# Nanobody substitutions against a LysR family regulator

The target is a LysR family transcriptional regulator from a Bacillota bacterium.

Target sequence: MKMHCKVWLTQDGKALMGSGRAKLLMRIEEYESISKAAESLNMSYRAAWGKIREAEERLGFPLIETQVGGVSGGGTRLTEEGHRFLNRYLEFQRRVDAEARRLFAEIFAGAP

Starting nanobody, numbered sequentially along its chain: EVQLVESGGGLVQAGGSLRLSCVASGIPISESVLAWYRQPPGNERDWVATIGPKGKYYADSVKGRFTVSRDNAKNTLYLQMNSLEPEDTATYYCWDFTSNIWGQGTLVTVSS

Predicted structure:
Amino acid sequence: MKMHCKVWLTQDGKALMGSGRAKLLMRIEEYESISKAAESLNMSYRAAWGKIREAEERLGFPLIETQVGGVSGGGTRLTEEGHRFLNRYLEFQRRVDAEARRLFAEIFAGAP
Amino acid sequence: EVQLVESGGGLVQAGGSLRLSCVASGIPISESVLAWYRQPPGNERDWVATIGPKGKYYADSVKGRFTVSRDNAKNTLYLQMNSLEPEDTATYYCWDFTSNIWGQGTLVTVSS
Repeated sequence: MKMHCKVWLTQDGKALMGSGRAKLLMRIEEYESISKAAESLNMSYRAAWGKIREAEERLGFPLIETQVGGVSGGGTRLTEEGHRFLNRYLEFQRRVDAEARRLFAEIFAGAP
Repeated sequence: EVQLVESGGGLVQAGGSLRLSCVASGIPISESVLAWYRQPPGNERDWVATIGPKGKYYADSVKGRFTVSRDNAKNTLYLQMNSLEPEDTATYYCWDFTSNIWGQGTLVTVSS
């Protein structure tokens, strides 16, 4: 028997951040590209951009920014605010998951 | 299994320099996007620097003083910290965006 736990944040009854958007932000930083991040998650570019923009609108600050070109050209990265928010969410998810696993082991110990 | 181990922290005088190391196992550092974060005493974890596919990126507070680099042969990420200030006192962590794995941290104390 295995336990799984999903958490997400809402604002005004609307989704703000969950494991899906967190993964998208991580892939944006990994690839420096919304297009490649979306492709890696089997998601359209429009859907990926829409999910990020919706979160930014609800938060009131940008999560991503476009880098002005240099030797390698331009790209998309997380803002400093984006890094902070992503890490807050990931820490929250990590701590909730740990507590949920502890409760699962306690409640189902020696079960049924 | 992905594992990151930081080292090189210690006590240093203001204006001094220190080089931190993060040895990776279970992933090839050449194919990974890695970042340094720091947690000052009593504060939350803040982004410091990222080495990504298109270049190296730094928080405004450390630009011109810190340099991130990697040695693929040793599978090691480095953070060269110059012109250290008491405000740089923190536990420094490395983080792999692909696996979402953190190291245990290494403490840097900058005395005035």

All structures here were predicted, and every binding outcome was computed from them, not measured.

## The CDR3 and CDR2 loops

The first design changed Phe97 to Arg and Asn100 to Met in the nanobody's CDR3. Phe97 had rested against the target's Glu29 and His83, and Asn100 against its Met26. The pair was predicted to reduce affinity sharply. No reliable pose emerged, so any reason is tentative, but losing the aromatic ring may have mattered.

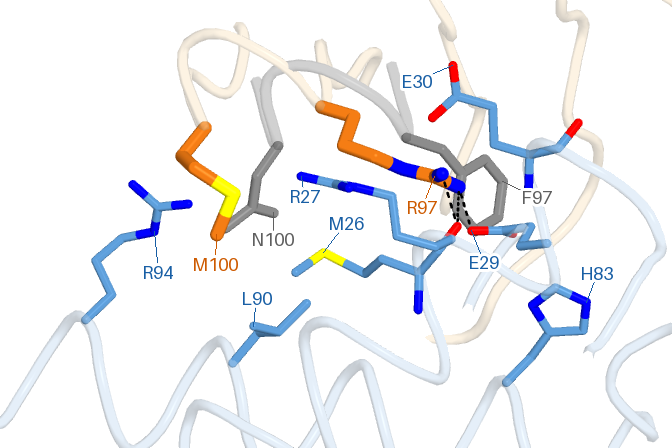
Phe97 to Arg and Asn100 to Met near the target's Met26, Glu29 and His83, with old side chains gray, new ones orange and target residues blue. Here and below, any dashes link polar atoms that lie close in one sampled model; the description keeps to bonds found in a majority of the models.

Next came Phe97 to Ile with Gly52 to Asp, replacing a CDR2 glycine that grazed the target's Glu32. The modelled grip was far less firm than the starting nanobody's, again without a trustworthy pose. An aspartate might repel Glu32, though the ring at 97 was also gone.

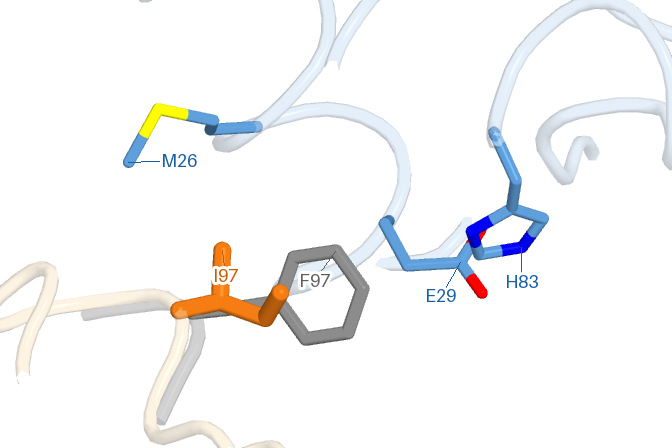
Phe97 to Ile, overlaid on the earlier pose, beside the target's Met26, Glu29 and His83.

Tyr57 to Trp was paired with Asn100 to Gln. In CDR2, Tyr57 had hydrogen-bonded to the target's Glu32 and leaned on Arg77. Predicted binding was weaker than at the start. Trp57 hydrogen-bonded to Glu29 instead and Gln100 stayed on Met26, while the nanobody's Pro53 and Lys54 each lost a contact. The larger ring may have unsettled the loop.

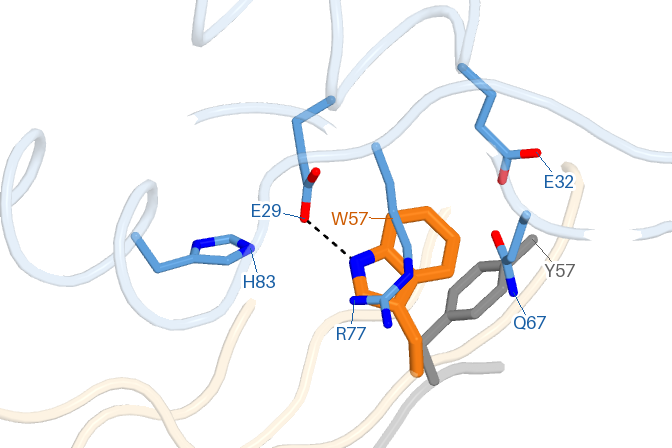
Tyr57 to Trp among the target's Glu29, Glu32 and Arg77.

## Around the target's Glu30 and Glu32

Val33 to Ala, in CDR1, came with Thr98 to Arg, in CDR3. Both old residues touched the target's Glu30, the threonine through a hydrogen bond. The predictions classed this as affinity-enhancing, making it the best design so far. Ala33 kept its contact, while Arg98 formed a salt bridge with Glu30 and hydrogen-bonded to the target's Tyr31. Those bonds plausibly outweighed the like charge of the target's nearby Arg27, though the alanine may have helped too.

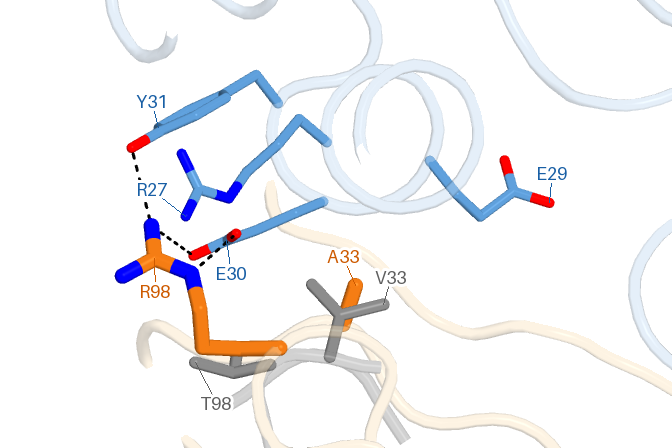
Thr98 to Arg and Val33 to Ala near the target's Arg27, Glu30 and Tyr31.

On that background, CDR2 received Thr50 to Val and Lys54 to Arg. Thr50 had sat against the target's Glu29, and Lys54 against Glu32, bonding through its backbone. This nanobody was expected to hold on much less firmly. Arg54 hydrogen-bonded to the target's Ser72 and Gly74 but lost the backbone bond, and Val50 only skimmed Glu29. Weakening either glutamate contact could have been costly.

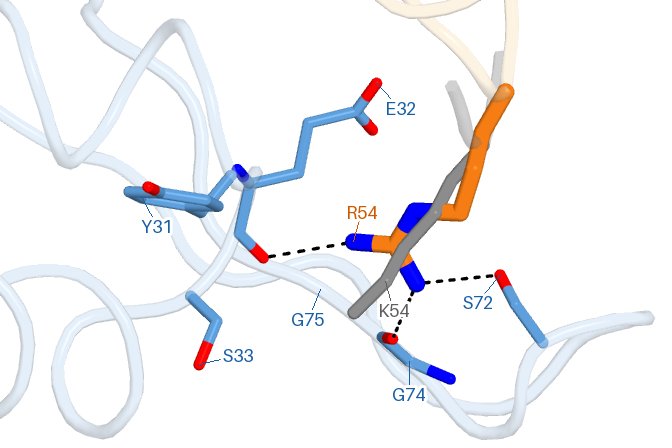
Lys54 to Arg beside the target's Glu32, Ser72 and Gly74.

## Beside the target's Met26 and Arg77

Phe97 to Tyr was combined with Asn100 to Gln. Phe97 lay on the target's Glu29 and His83, while Asn100 now just brushed Leu90. Computed binding was stronger, and this became the best design so far. Both new residues met the target's Met26, and Tyr97 hydrogen-bonded to Glu29. Keeping the ring while adding a hydroxyl probably suited this partly greasy, partly acidic patch, although Gln100's share is unknown.

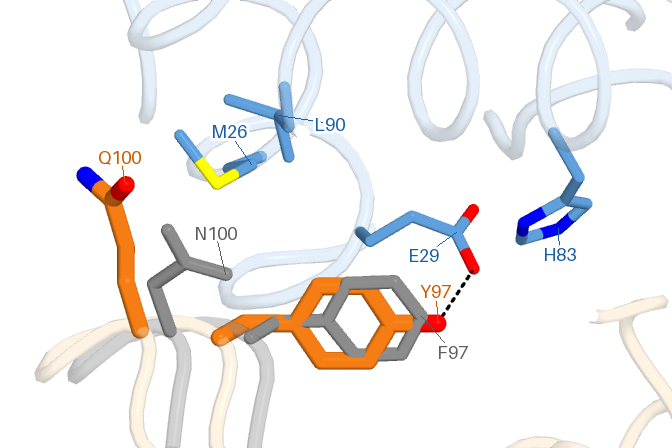
Phe97 to Tyr and Asn100 to Gln near the target's Met26, Glu29 and His83.

The next design added Gly55 to Ser, Tyr57 to Ser and Gln100 to Arg. Gly55's backbone had bonded to the target's Glu32, Tyr57 had covered Glu32, Gln67 and Arg77, and Gln100 had touched Met26. Predicted affinity rose, so all three substitutions were carried forward. Ser55 added hydrogen bonds to Glu32, Gln67 and Arg77, Ser57 bonded to Arg77, and Arg100 remained on Met26. The smaller residue at 57 may have made room for this polar network, offsetting Tyr97's lost bond to Glu29.

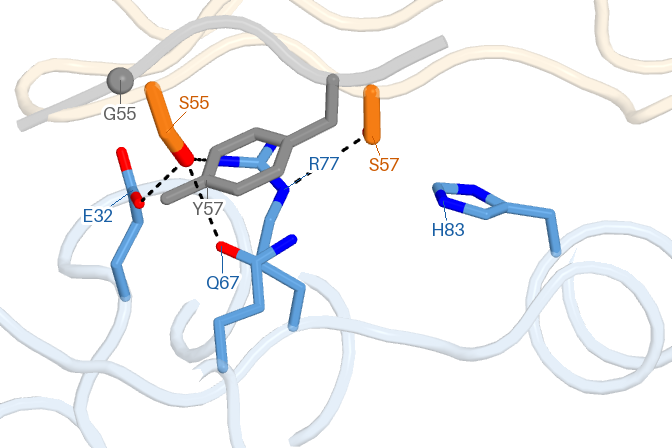
Gly55 to Ser and Tyr57 to Ser facing the target's Glu32, Gln67 and Arg77.

## Along the target's helix from Met26 to Glu30

Thr50 to Ser, Pro53 to Val and Tyr97 to Thr followed. Thr50 had scarcely reached the target, Pro53 had rested on its Glu30 and Glu32, and Tyr97 had spanned Met26, Glu29 and Glu30. The modelled hold was far looser than that of the best design so far. Ser50 and Val53 each gained a hydrogen bond, but Thr97 reached only Met26. The new bonds apparently could not replace the lost packing.

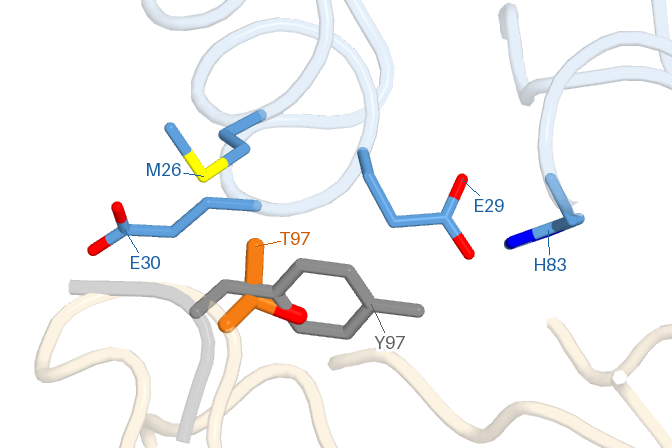
Tyr97 to Thr beside the target's Met26, Glu29 and Glu30.

Ala33 to Pro, Tyr97 to Leu and Arg98 to Asn altered three residues touching the target's Glu30. Binding was predicted to be much weaker. Pro33 kept its contact, but Leu97 no longer reached Glu30, and Asn98 gave up both the salt bridge and the bond to Tyr31. Loosening the hold on Glu30 is a likely explanation.

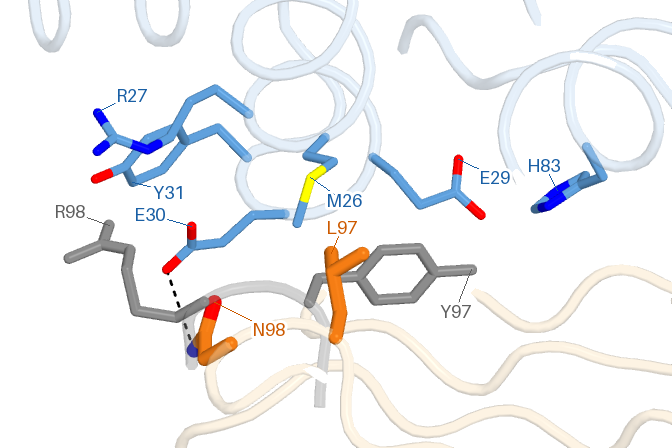
Tyr97 to Leu and Arg98 to Asn near the target's Met26, Glu30 and Tyr31.

Ala59 to Ser changed a CDR2 residue at the fringe of the target's Glu80, while Arg100 to Tyr changed one lying on Met26. The combination was computed to reduce affinity. Both replacements kept the same partners, so the contacts do not explain the drop.

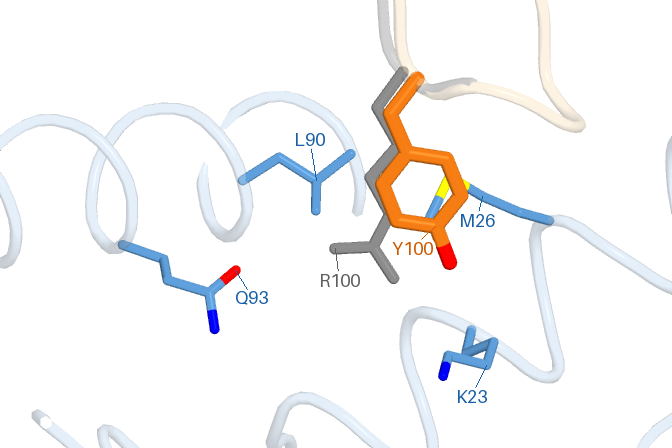
Arg100 to Tyr near the target's Lys23, Met26 and Leu90.

## CDR2 and the neighboring loops

Pro53 to Arg and Lys54 to Arg replaced two residues packed against the target's Glu32. The resulting nanobody was predicted to grip about as firmly as the best design so far, which stayed in place. Both arginines made backbone hydrogen bonds to Glu32, but neither formed a salt bridge, perhaps explaining why extra charge brought no gain.

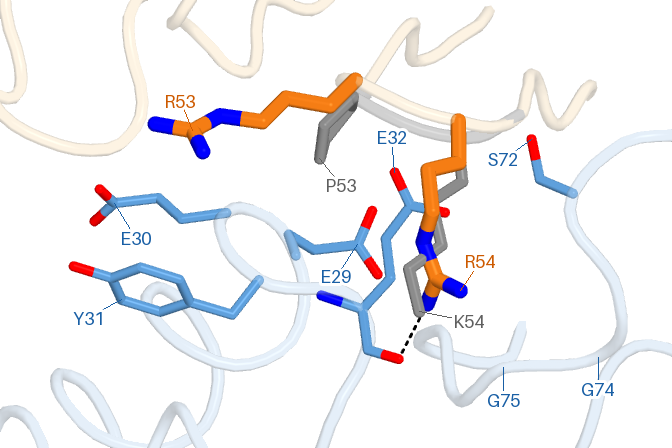
Pro53 to Arg and Lys54 to Arg near the target's Glu30 and Glu32.

Ala33 to Val restored the original residue beside the target's Glu30, and Gly52 to Phe replaced a glycine just short of Glu32 and Arg77. Computed binding was far weaker, with no dependable pose. Since valine had allowed a pose before, the suspicion falls on position 52, which may lack room for a side chain.

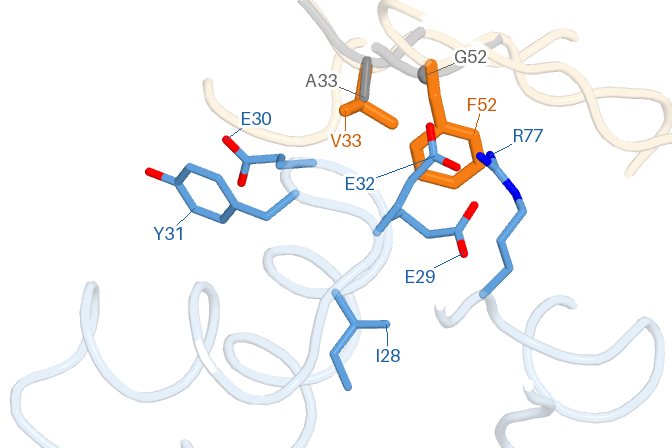
Gly52 to Phe and Ala33 to Val, overlaid on the earlier pose, near the target's Glu30, Glu32 and Arg77.

Ala33 to Ile, Pro53 to Thr and Arg98 to Trp again changed three neighbors of the target's Glu30. Predicted affinity fell steeply, and the pose shifted. Ile33 still touched Glu30, but Thr53 hardly did, Trp98 lay on Met26 and Arg27 instead, and the nanobody's Lys54 let go of Glu32. Without the salt bridge, the loops may have lost an anchor.

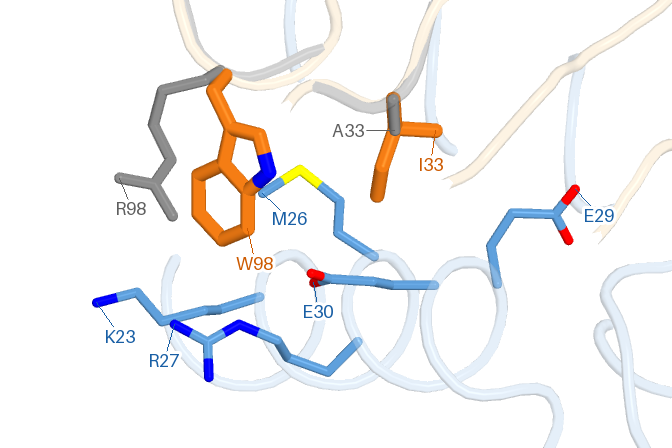
Arg98 to Trp and Ala33 to Ile near the target's Met26, Arg27 and Glu30, with the old nanobody overlaid on the new pose.

## Where the nanobody meets Gln67, Arg77 and Glu29

Ser55 to Arg and Tyr97 to Gln replaced the serine bonded to the target's Glu32, Gln67 and Arg77, and the ring across its helix. The expected grip was much less firm, and no convincing pose was found. Crowding or repulsion near Arg77 could be responsible, as could the missing ring.

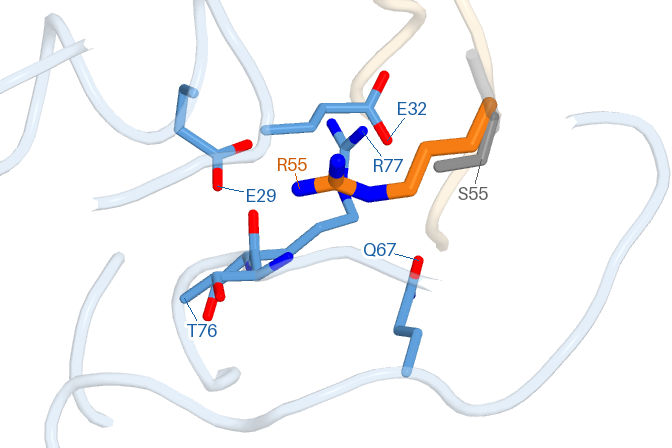
Ser55 to Arg, overlaid on the earlier pose, among the target's Glu32, Gln67 and Arg77.

Lys54 to His and Ser55 to Gln, both at the target's Glu32, accompanied Tyr97 to Asn on the helix. Modelled binding was far weaker. His54 and Gln55 still bonded to Glu32, but the links from 55 to Gln67 and Arg77 disappeared. Asn97 hydrogen-bonded to Met26's backbone and Glu30 while leaving Glu29. Once more, new bonds seemingly failed to make up for a poorer fit.

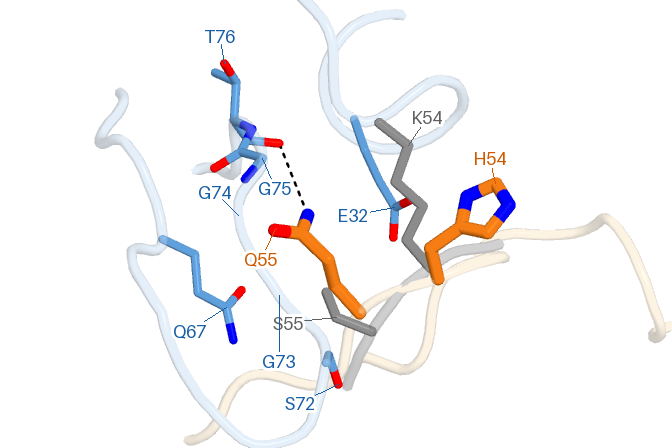
Ser55 to Gln and Lys54 to His near the target's Glu32 and Gln67.

Ser57 to Glu and Tyr97 to Phe changed the serine bonded to the target's Arg77 and removed the tyrosine's hydroxyl. The predictions classed this as affinity-reducing. Glu57 formed a salt bridge with Arg77 but also approached the target's negatively charged Glu65, and Phe97 lost contact with Glu30. Either effect might have outweighed the bridge.

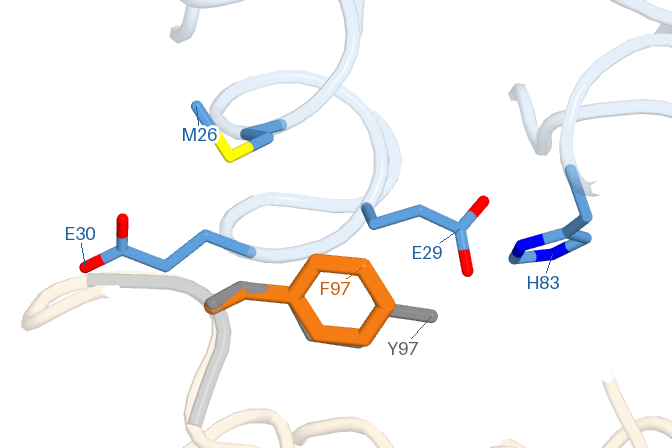
Tyr97 to Phe beside the target's Met26, Glu29 and Glu30.

## What this target wants from a binder

The best design overall carried Val33 to Ala, Gly55 to Ser, Tyr57 to Ser, Phe97 to Tyr, Thr98 to Arg and Asn100 to Arg. It had a confidently modelled interface and was predicted to bind far better than the starting nanobody.

Final sequence: EVQLVESGGGLVQAGGSLRLSCVASGIPISESALAWYRQPPGNERDWVATIGPKSKSYADSVKGRFTVSRDNAKNTLYLQMNSLEPEDTATYYCWDYRSRIWGQGTLVTVSS

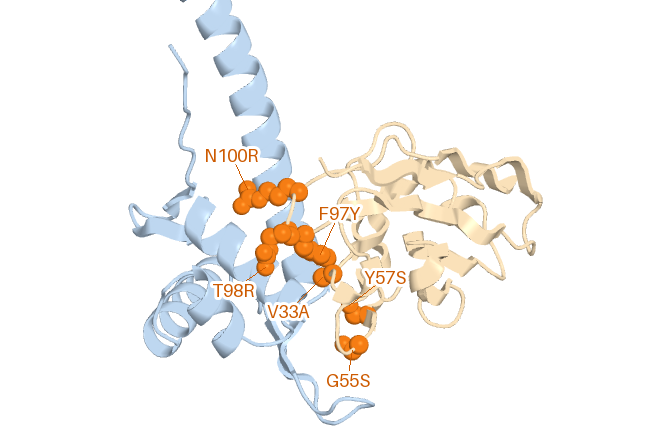
The final complex, with the target pale blue, the nanobody pale orange and side chains that differ from the start as orange spheres.

Substitutions always came in groups, so individual preferences remain inferences. In CDR3, the predictions favor an aromatic ring at 97, preferably tyrosine, across the target's Met26, Glu29 and Glu30. They also favor arginine at 98 to pair with Glu30, supported by a small Ala33 and by Arg100 on Met26.

In CDR2, they favor glycine at 52 and small hydroxyl side chains at 55 and 57, together bonding to the target's Glu32, Gln67 and Arg77. Positions 53 and 54 tolerated a pair of arginines. The unchanged framework residues Tyr37, Glu44, Arg45 and Trp47 completed the interface along the target's helix from Glu80 to Arg88.

The predictions argue against removing the ring at 97, giving up Arg98, adding a side chain at 52, lengthening 55, or placing tryptophan or glutamate at 57.